The target is a DUF1186 domain-containing protein.

Target sequence: MIDPKIESAIQAALAAYSKYNDFDATKLSRNFFEVFSSPEDFMRKVDMLDEVFDENPRFEAMREVFFDLLLINFFSEDVKKLEDDYLETKEWEKIEEQTLDRGTELLNLLLYLNECEDENIEPELEDYLKEFLLVDEDEFQDEHRIYEPVIVNQILMESPIAEIGRVARLLPDDSEIKEIFYPMMCFFQNTAPSAADKDEIAKNAVDKGFDMAVIGILGSFI

Starting minibinder sequence: DIKELIELFISLAEKVKERIKELKKNGGSKEAKPLVRFFRRIYRMLVVFLNRAKRELEEEEEEEQ

Predicted complex (target, then binder):
Amino acid sequence: MIDPKIESAIQAALAAYSKYNDFDATKLSRNFFEVFSSPEDFMRKVDMLDEVFDENPRFEAMREVFFDLLLINFFSEDVKKLEDDYLETKEWEKIEEQTLDRGTELLNLLLYLNECEDENIEPELEDYLKEFLLVDEDEFQDEHRIYEPVIVNQILMESPIAEIGRVARLLPDDSEIKEIFYPMMCFFQNTAPSAADKDEIAKNAVDKGFDMAVIGILGSFI
Amino acid sequence: DIKELIELFISLAEKVKERIKELKKNGGSKEAKPLVRFFRRIYRMLVVFLNRAKRELEEEEEEEQ
């Protein structure tokens, strides 16, 4: 089964990527729907997902973001089939072993947006950092290190979009947040961008196709 | 049954939290760090969906009154 929010996010990502990279995504849309809606187990869906990306190298930048979407869809639609000893199964051991380095930091933001919708609150950067992401310091102190560039640059919520782009480009290449920094900060600055706003966001993007696809995904979670 | 789903998420989240604590006792080995990060993601996801399930149960009980 596919969560309607996830289906919407996939379509928004493909639409934006097509628009900003001159890329025809019609076949991809069908292929991703078939992966996500498949009755297969999770690891088989991961393999199917990777096959789609392997055959479409121009879309490679989105692979790990789509892995995040697949993981959310699994917990939204498929986890109901599990038993309380699931984490001790061979299936789970395989997931753990083969996916521990998959995905992106976008996963945390998508989960926050799910919580915002469920609680009927507006997403805000300070709330995300303080009340969702950094809550249990004893268990989550690595997030302080990973998200330090976001924490120290909260002034960007009051800055021109060009300044967000400038800061994003200056982050170290080994920063775990660099990949999603630009679209995340643009999203928090303006969660309901107009067409003109999107043109300005795209103009200043670090990676136009990726950044605008992520903006589309985030908009589908609102 | 939504109550069974809530119990499942609580059980899974507790097991993941204990796994994180165990990995951190083994210290900042290069091999332990990716697993700690992986389980933090799983834990956070389980908590989000647990809270959703609790909200759905509360709404069902209010509608039945």

All structures and effects described here come from computation, and none has been confirmed by experiment.

Trial 1 makes the swaps L8M/I42F in the starting binder, and the predicted effect is strongly negative. On the binder's first helix, L8 rests against target L82, E83 and D84, and methionine keeps L82 and E83. On the second helix, I42 meets target F75 and W92, and phenylalanine adds L87. The ring may crowd this hydrophobic patch, but the two swaps cannot be judged separately.

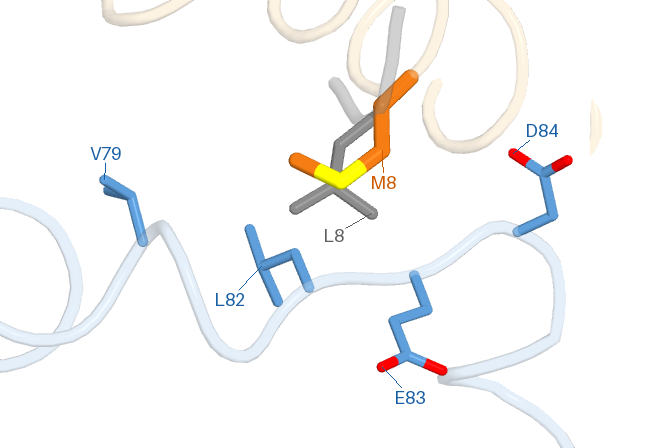
L8M beside target V79, L82, E83 and D84, with the old side chain in gray, the new one in orange and target residues in blue. In every panel, a dashed line is a polar contact in that particular model; a bond that most other predictions lack is treated as absent in the text.

Trial 2, R40H, is predicted to be harmless but no improvement. On the second helix, R40 forms salt bridges with target D142 and E143 and a hydrogen bond to the backbone of E139. The shorter, mostly neutral histidine only leans on E139. Those bonds may be worth little, or a new salt bridge from binder K15 to target E88 may offset their loss. The starting design remains the current lead.

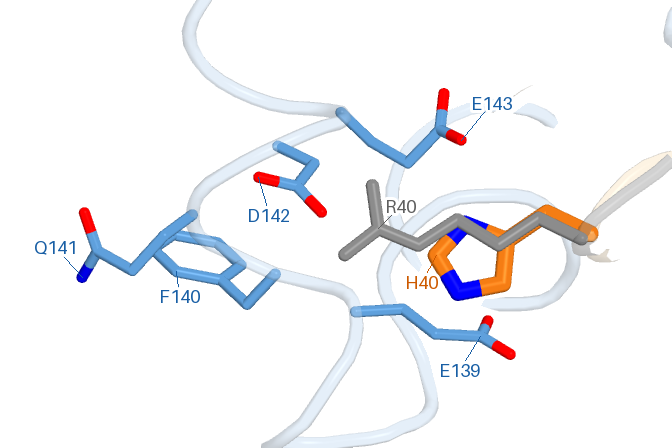
R40H beside target residues E139 to E143.

With L8T/K24H in trial 3, computed binding goes down. The small, polar threonine touches only target E83, giving up hydrophobic contact with L82. Farther along the first helix, K24 loses its hydrogen bond to the backbone of target D138, and the histidine lies against E139 instead. Either loss could be responsible.

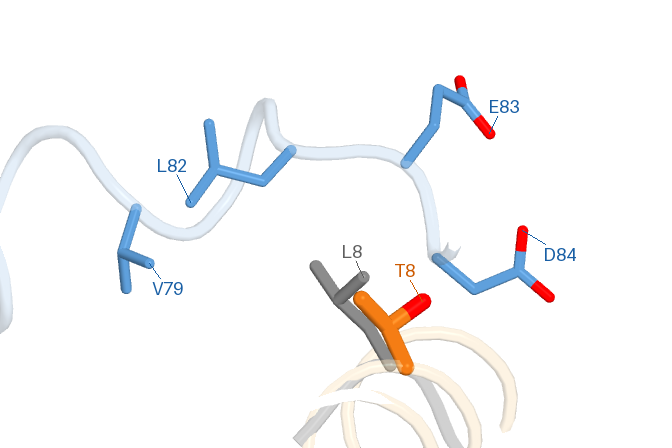
L8T beside target V79, L82, E83 and D84.

Trial 4 tests R44V, which is predicted to impair binding severely. From the middle of the second helix, R44 packs against target N108, F132 and L133, hydrogen-bonds to N108 and the L133 backbone, and pairs with E143. With valine, the complex can no longer be modelled reliably. Arginine probably anchors the binder by combining a long stem for packing with a charged tip for bonding, and valine has neither.

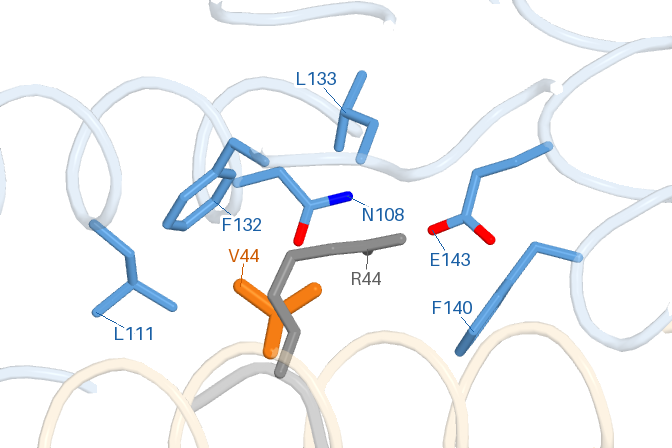
R44V among target N108, L111, F132, L133 and E143.

The design in trial 5, R37E/R41F, is expected to be a much weaker binder. Both positions are on the second helix. R37 pairs with target E105 and E176, whereas glutamate puts a negative charge near E105 and E143. R41 bonds to target E105 and the backbone of R102 and T104, while phenylalanine can only pack, here against E105, L107 and N108. Binder R44 also loses its salt bridge to target E143. Together the swaps likely spoil the charge match with this acidic surface.

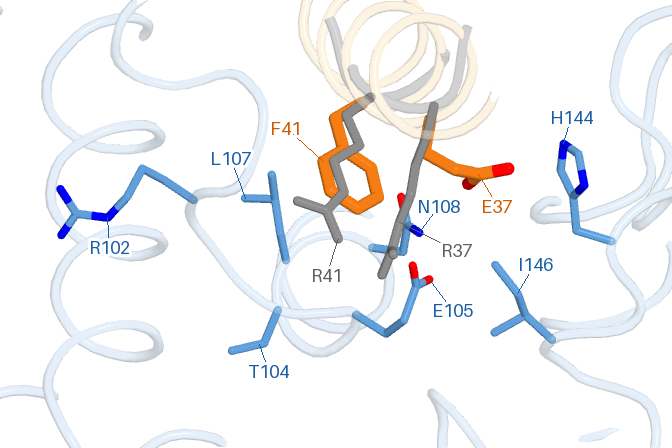
R37E/R41F near target R102, T104, E105, L107 and N108.

In trial 6, L35I leaves computed binding about the same. Near the start of the second helix, both side chains touch L100 in a target loop, so one hydrophobic shape seems to stand in for the other. Binder P34 loses its contact with that leucine at no evident cost. The swap is not kept.

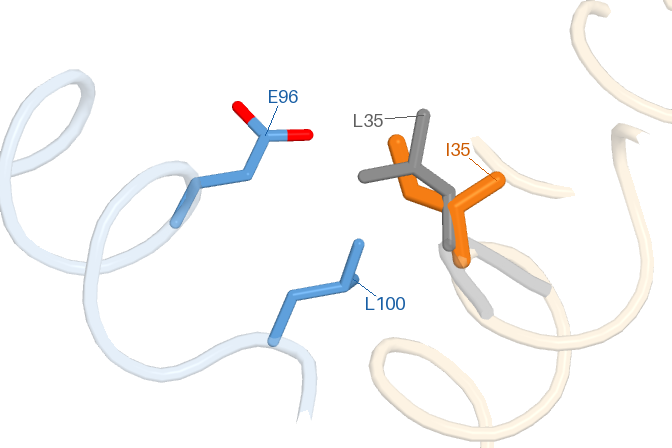
L35I beside target E96 and L100.

Trial 7, L8I, is predicted to improve binding. Isoleucine retains target L82 and E83 and lets go of D84, while binder K15 gains a salt bridge to target E88. These contacts hardly explain the gain, since methionine touched the same residues and the same bridge appeared with R40H. A branched hydrophobic side chain may simply sit better against this target loop. The L8I design becomes the current lead.

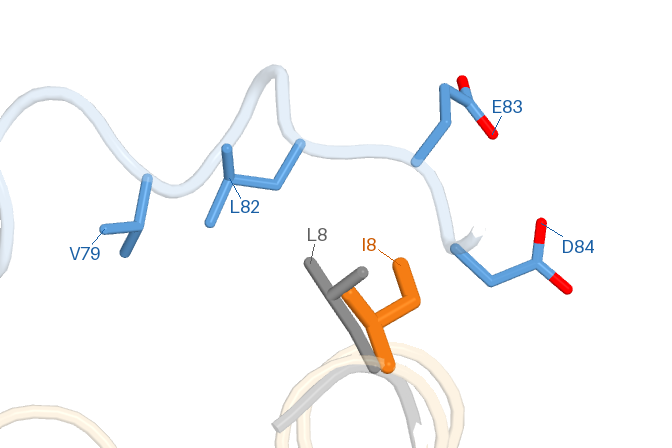
L8I beside target V79, L82, E83 and D84.

Trial 8 adds K33R/L35F, and computed binding goes up. At the start of the second helix, K33 has no consistent partner in the current lead, and arginine lies near target R145, a like charge that offers no obvious benefit. F35 keeps the contact with target L100, which its broad ring may cover better. Elsewhere, binder R41 gains a salt bridge to target D68 while losing its bond to the R102 backbone, and binder R44 gains a bridge to target E139. Neither swap can be credited alone, and both join L8I in the current lead.

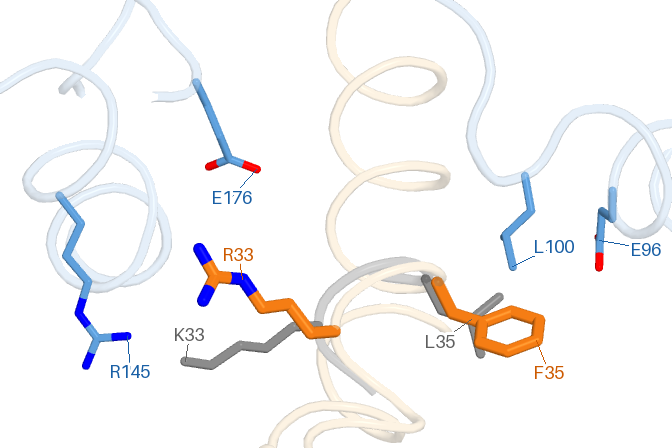
K33R/L35F near target E96, L100, R145 and E176.

R37H, in trial 9, is predicted to be harmful. Salt bridges to target E105 and E176 give way to a hydrogen bond with E105, and binder R40 loses its bridge to target D142. A long, positively charged side chain appears to suit these glutamates better than a short, largely neutral one.

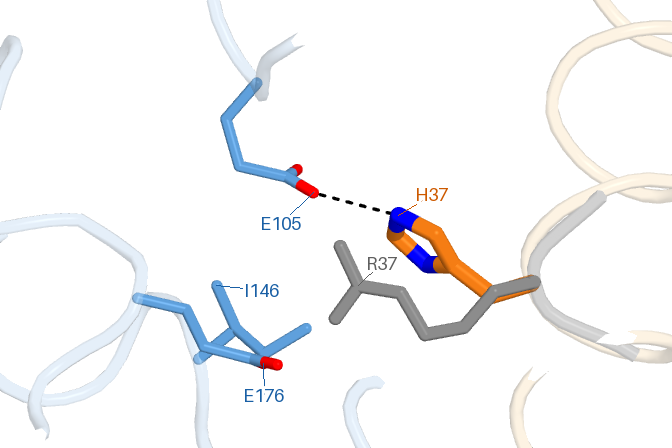
R37H beside target E105, I146 and E176.

For trial 10, L12K/K24L, the predicted effect is strongly negative. On the first helix, L12 lies against target L82, D84 and L87. Lysine keeps L87 and finds a salt bridge with D85, but both it and binder I8 lose touch with target L82. L24 cannot reproduce the lysine's hydrogen bond to the target D138 backbone and only grazes E139 and E143. The new salt bridge apparently cannot make up for the lost packing and bonding.

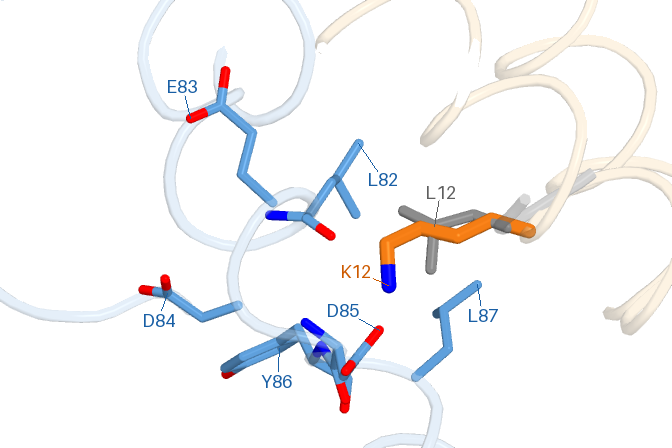
L12K beside target residues L82 to L87.

Trial 11, F9N, gives what is expected to be a weaker binder. F9 extends from the first helix to target V79, whereas asparagine finds no lasting partner. Binder M45 also slips away from target I72 and L107. A small polar amide is probably a poor replacement for a ring that covers a hydrophobic side chain.

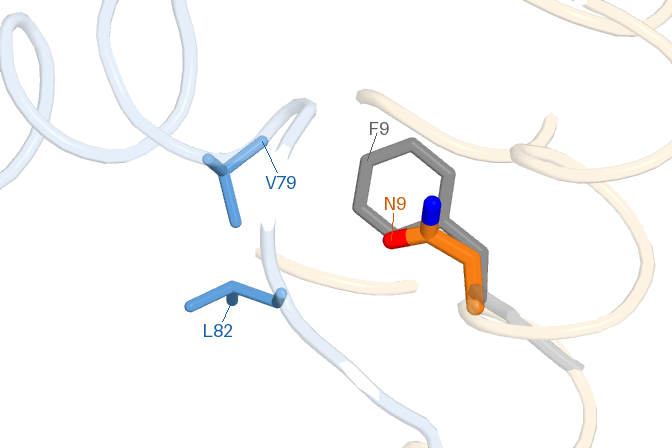
F9N beside target V79 and L82.

Computed binding drops sharply with F39L/R52I in trial 12. On the second helix, F39 lies against target E96, which leucine scarcely reaches. Farther along, R52 packs against target D118 and forms a salt bridge with it. Isoleucine keeps the packing and removes the like charge near target K5, but gives up the bridge. This trial alone cannot divide the cost between the swaps.

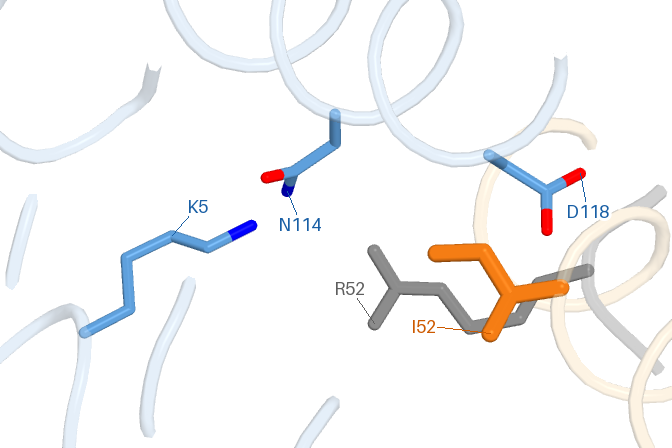
R52I near target K5, N114 and D118.

Trial 13 makes the swap F38L, which is predicted to be very harmful. The ring of F38, on the second helix, sits among target W92, E96, T99 and L100. With leucine, no dependable binding arrangement emerges. Since leucine is also hydrophobic, the site probably needs the size and flat face of an aromatic ring.

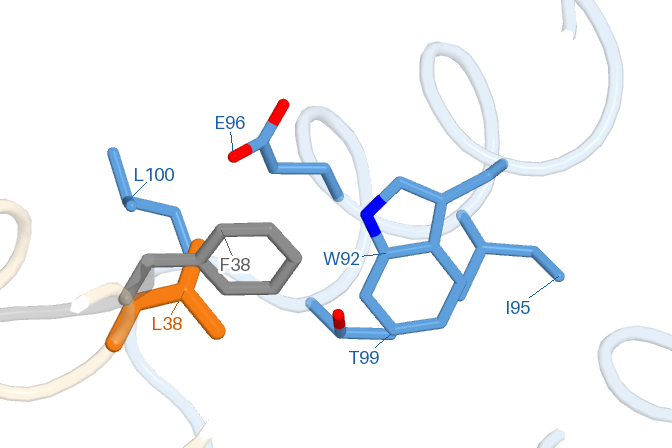
F38L among target W92, I95, E96, T99 and L100.

In trial 14, L12F/R37H is predicted to impair binding. F12 keeps target L82 and L87 and trades D84 for the aromatic Y86 and W92. H37 again has a hydrogen bond to target E105 in place of the arginine's salt bridges. R37H was already unfavorable alone, so the larger ring does not rescue it, though its own effect remains uncertain.

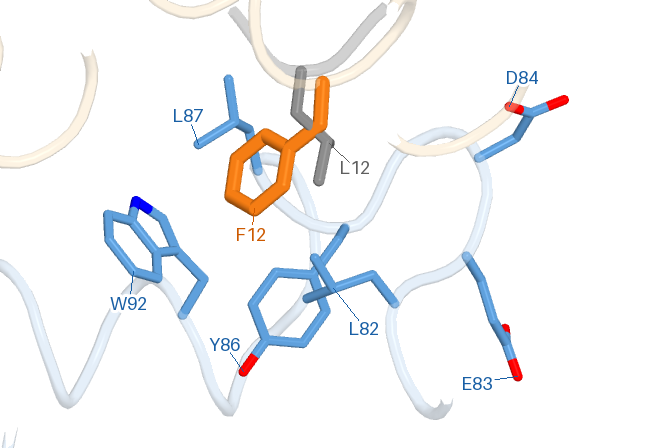
L12F among target L82, D84, Y86, L87 and W92.

Trial 15 tests F39L by itself, and computed binding falls steeply. Leucine again makes only marginal contact with target E96. Binder F35 now touches that residue, while binder R41 loses its salt bridge to target D68. The ring at position 39 may help seat the helix as well as cover the glutamate's stem. This swap could account for the result of trial 12, leaving the cost of R52I unknown.

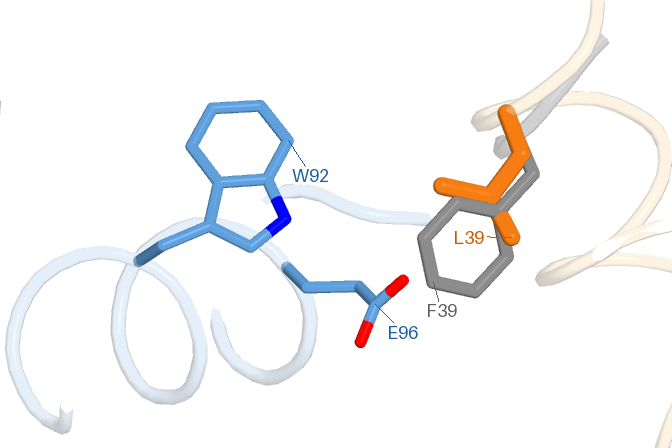
F39L beside target W92 and E96.

The predicted effect of R41K/L46F in trial 16 is negative. K41 preserves the hydrogen bond to the target T104 backbone and the packing against L107, but pairs with E105 instead of D68. On the same helix, L46 touches target F75, and phenylalanine adds L87, while neighboring binder M45 loses target I72. Either the altered charge pairing or the added bulk could be at fault.

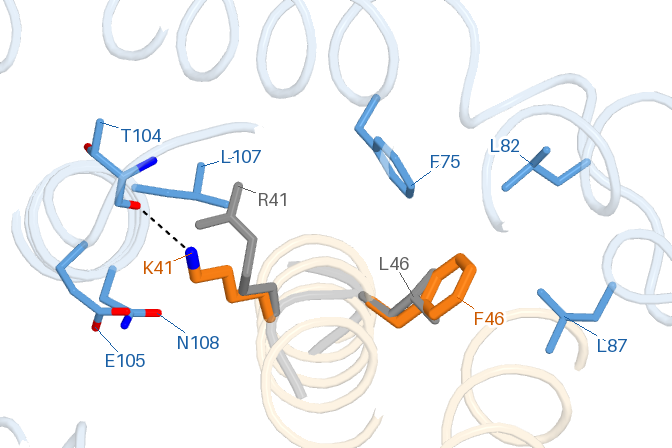
R41K/L46F near target F75, L87, T104, E105 and L107.

Trial 17, K15Y/R52K, is expected to produce a weaker binder. On the first helix, K15 hydrogen-bonds to the backbone of target D84 and pairs with E88, whereas tyrosine only packs against L87 and E88. K52 keeps the positive charge but hardly reaches target D118, and binder N51 loses its hydrogen bond to target E115. Lost polar contacts at either site plausibly explain the decline.

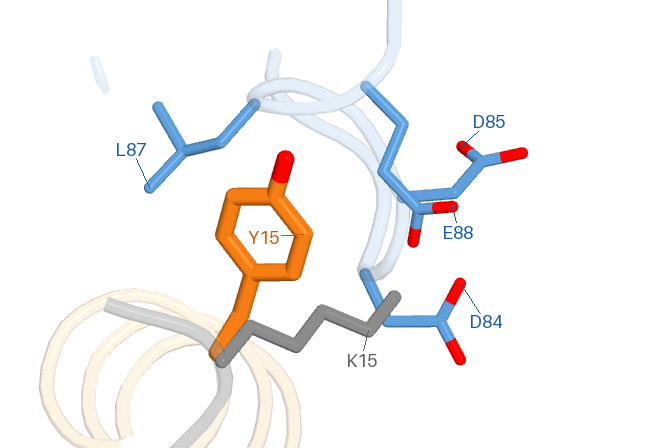
K15Y beside target D84, D85, L87 and E88.

The best design overall is the one from trial 8, carrying L8I/K33R/L35F. It is predicted to bind better than the starting design, and its interface is modelled with confidence.

Final sequence: DIKELIEIFISLAEKVKERIKELKKNGGSKEARPFVRFFRRIYRMLVVFLNRAKRELEEEEEEEQ

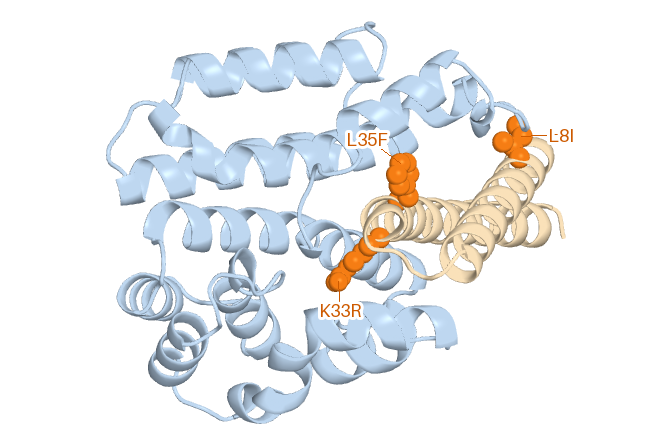
The final complex, with the target in pale blue, the binder in pale orange and the side chains changed by L8I/K33R/L35F as orange spheres.

Against this target, the predictions favor a binder that combines hydrophobic packing with positive charges aimed at the surrounding acidic residues. The clearest requirements lie on the binder's second helix: aromatic rings at 38 and 39, against the target surface from W92 to L100, and arginine at 44, reaching target N108, F132 and E143. Arginine is also preferred at binder position 37, facing target E105 and E176. On the first helix, the predictions favor isoleucine at 8 and phenylalanine at 9, against target L82 and V79.

Evidence from paired swaps is less direct. It supports adding R33 and F35 together and retaining binder L12, K15, K24, R41, I42, L46 and R52. Binder M45, V48 and F49 also pack against the target but are untested, while position 40 tolerates histidine. The predictions argue against shrinking the aromatic anchors, putting polar residues on hydrophobic patches, and removing or reversing the positive charge at 37 or 44. Extra bulk deserves caution too, since phenylalanine at binder position 12, 42 or 46 reaches more of the target, yet none of those designs improves computed binding.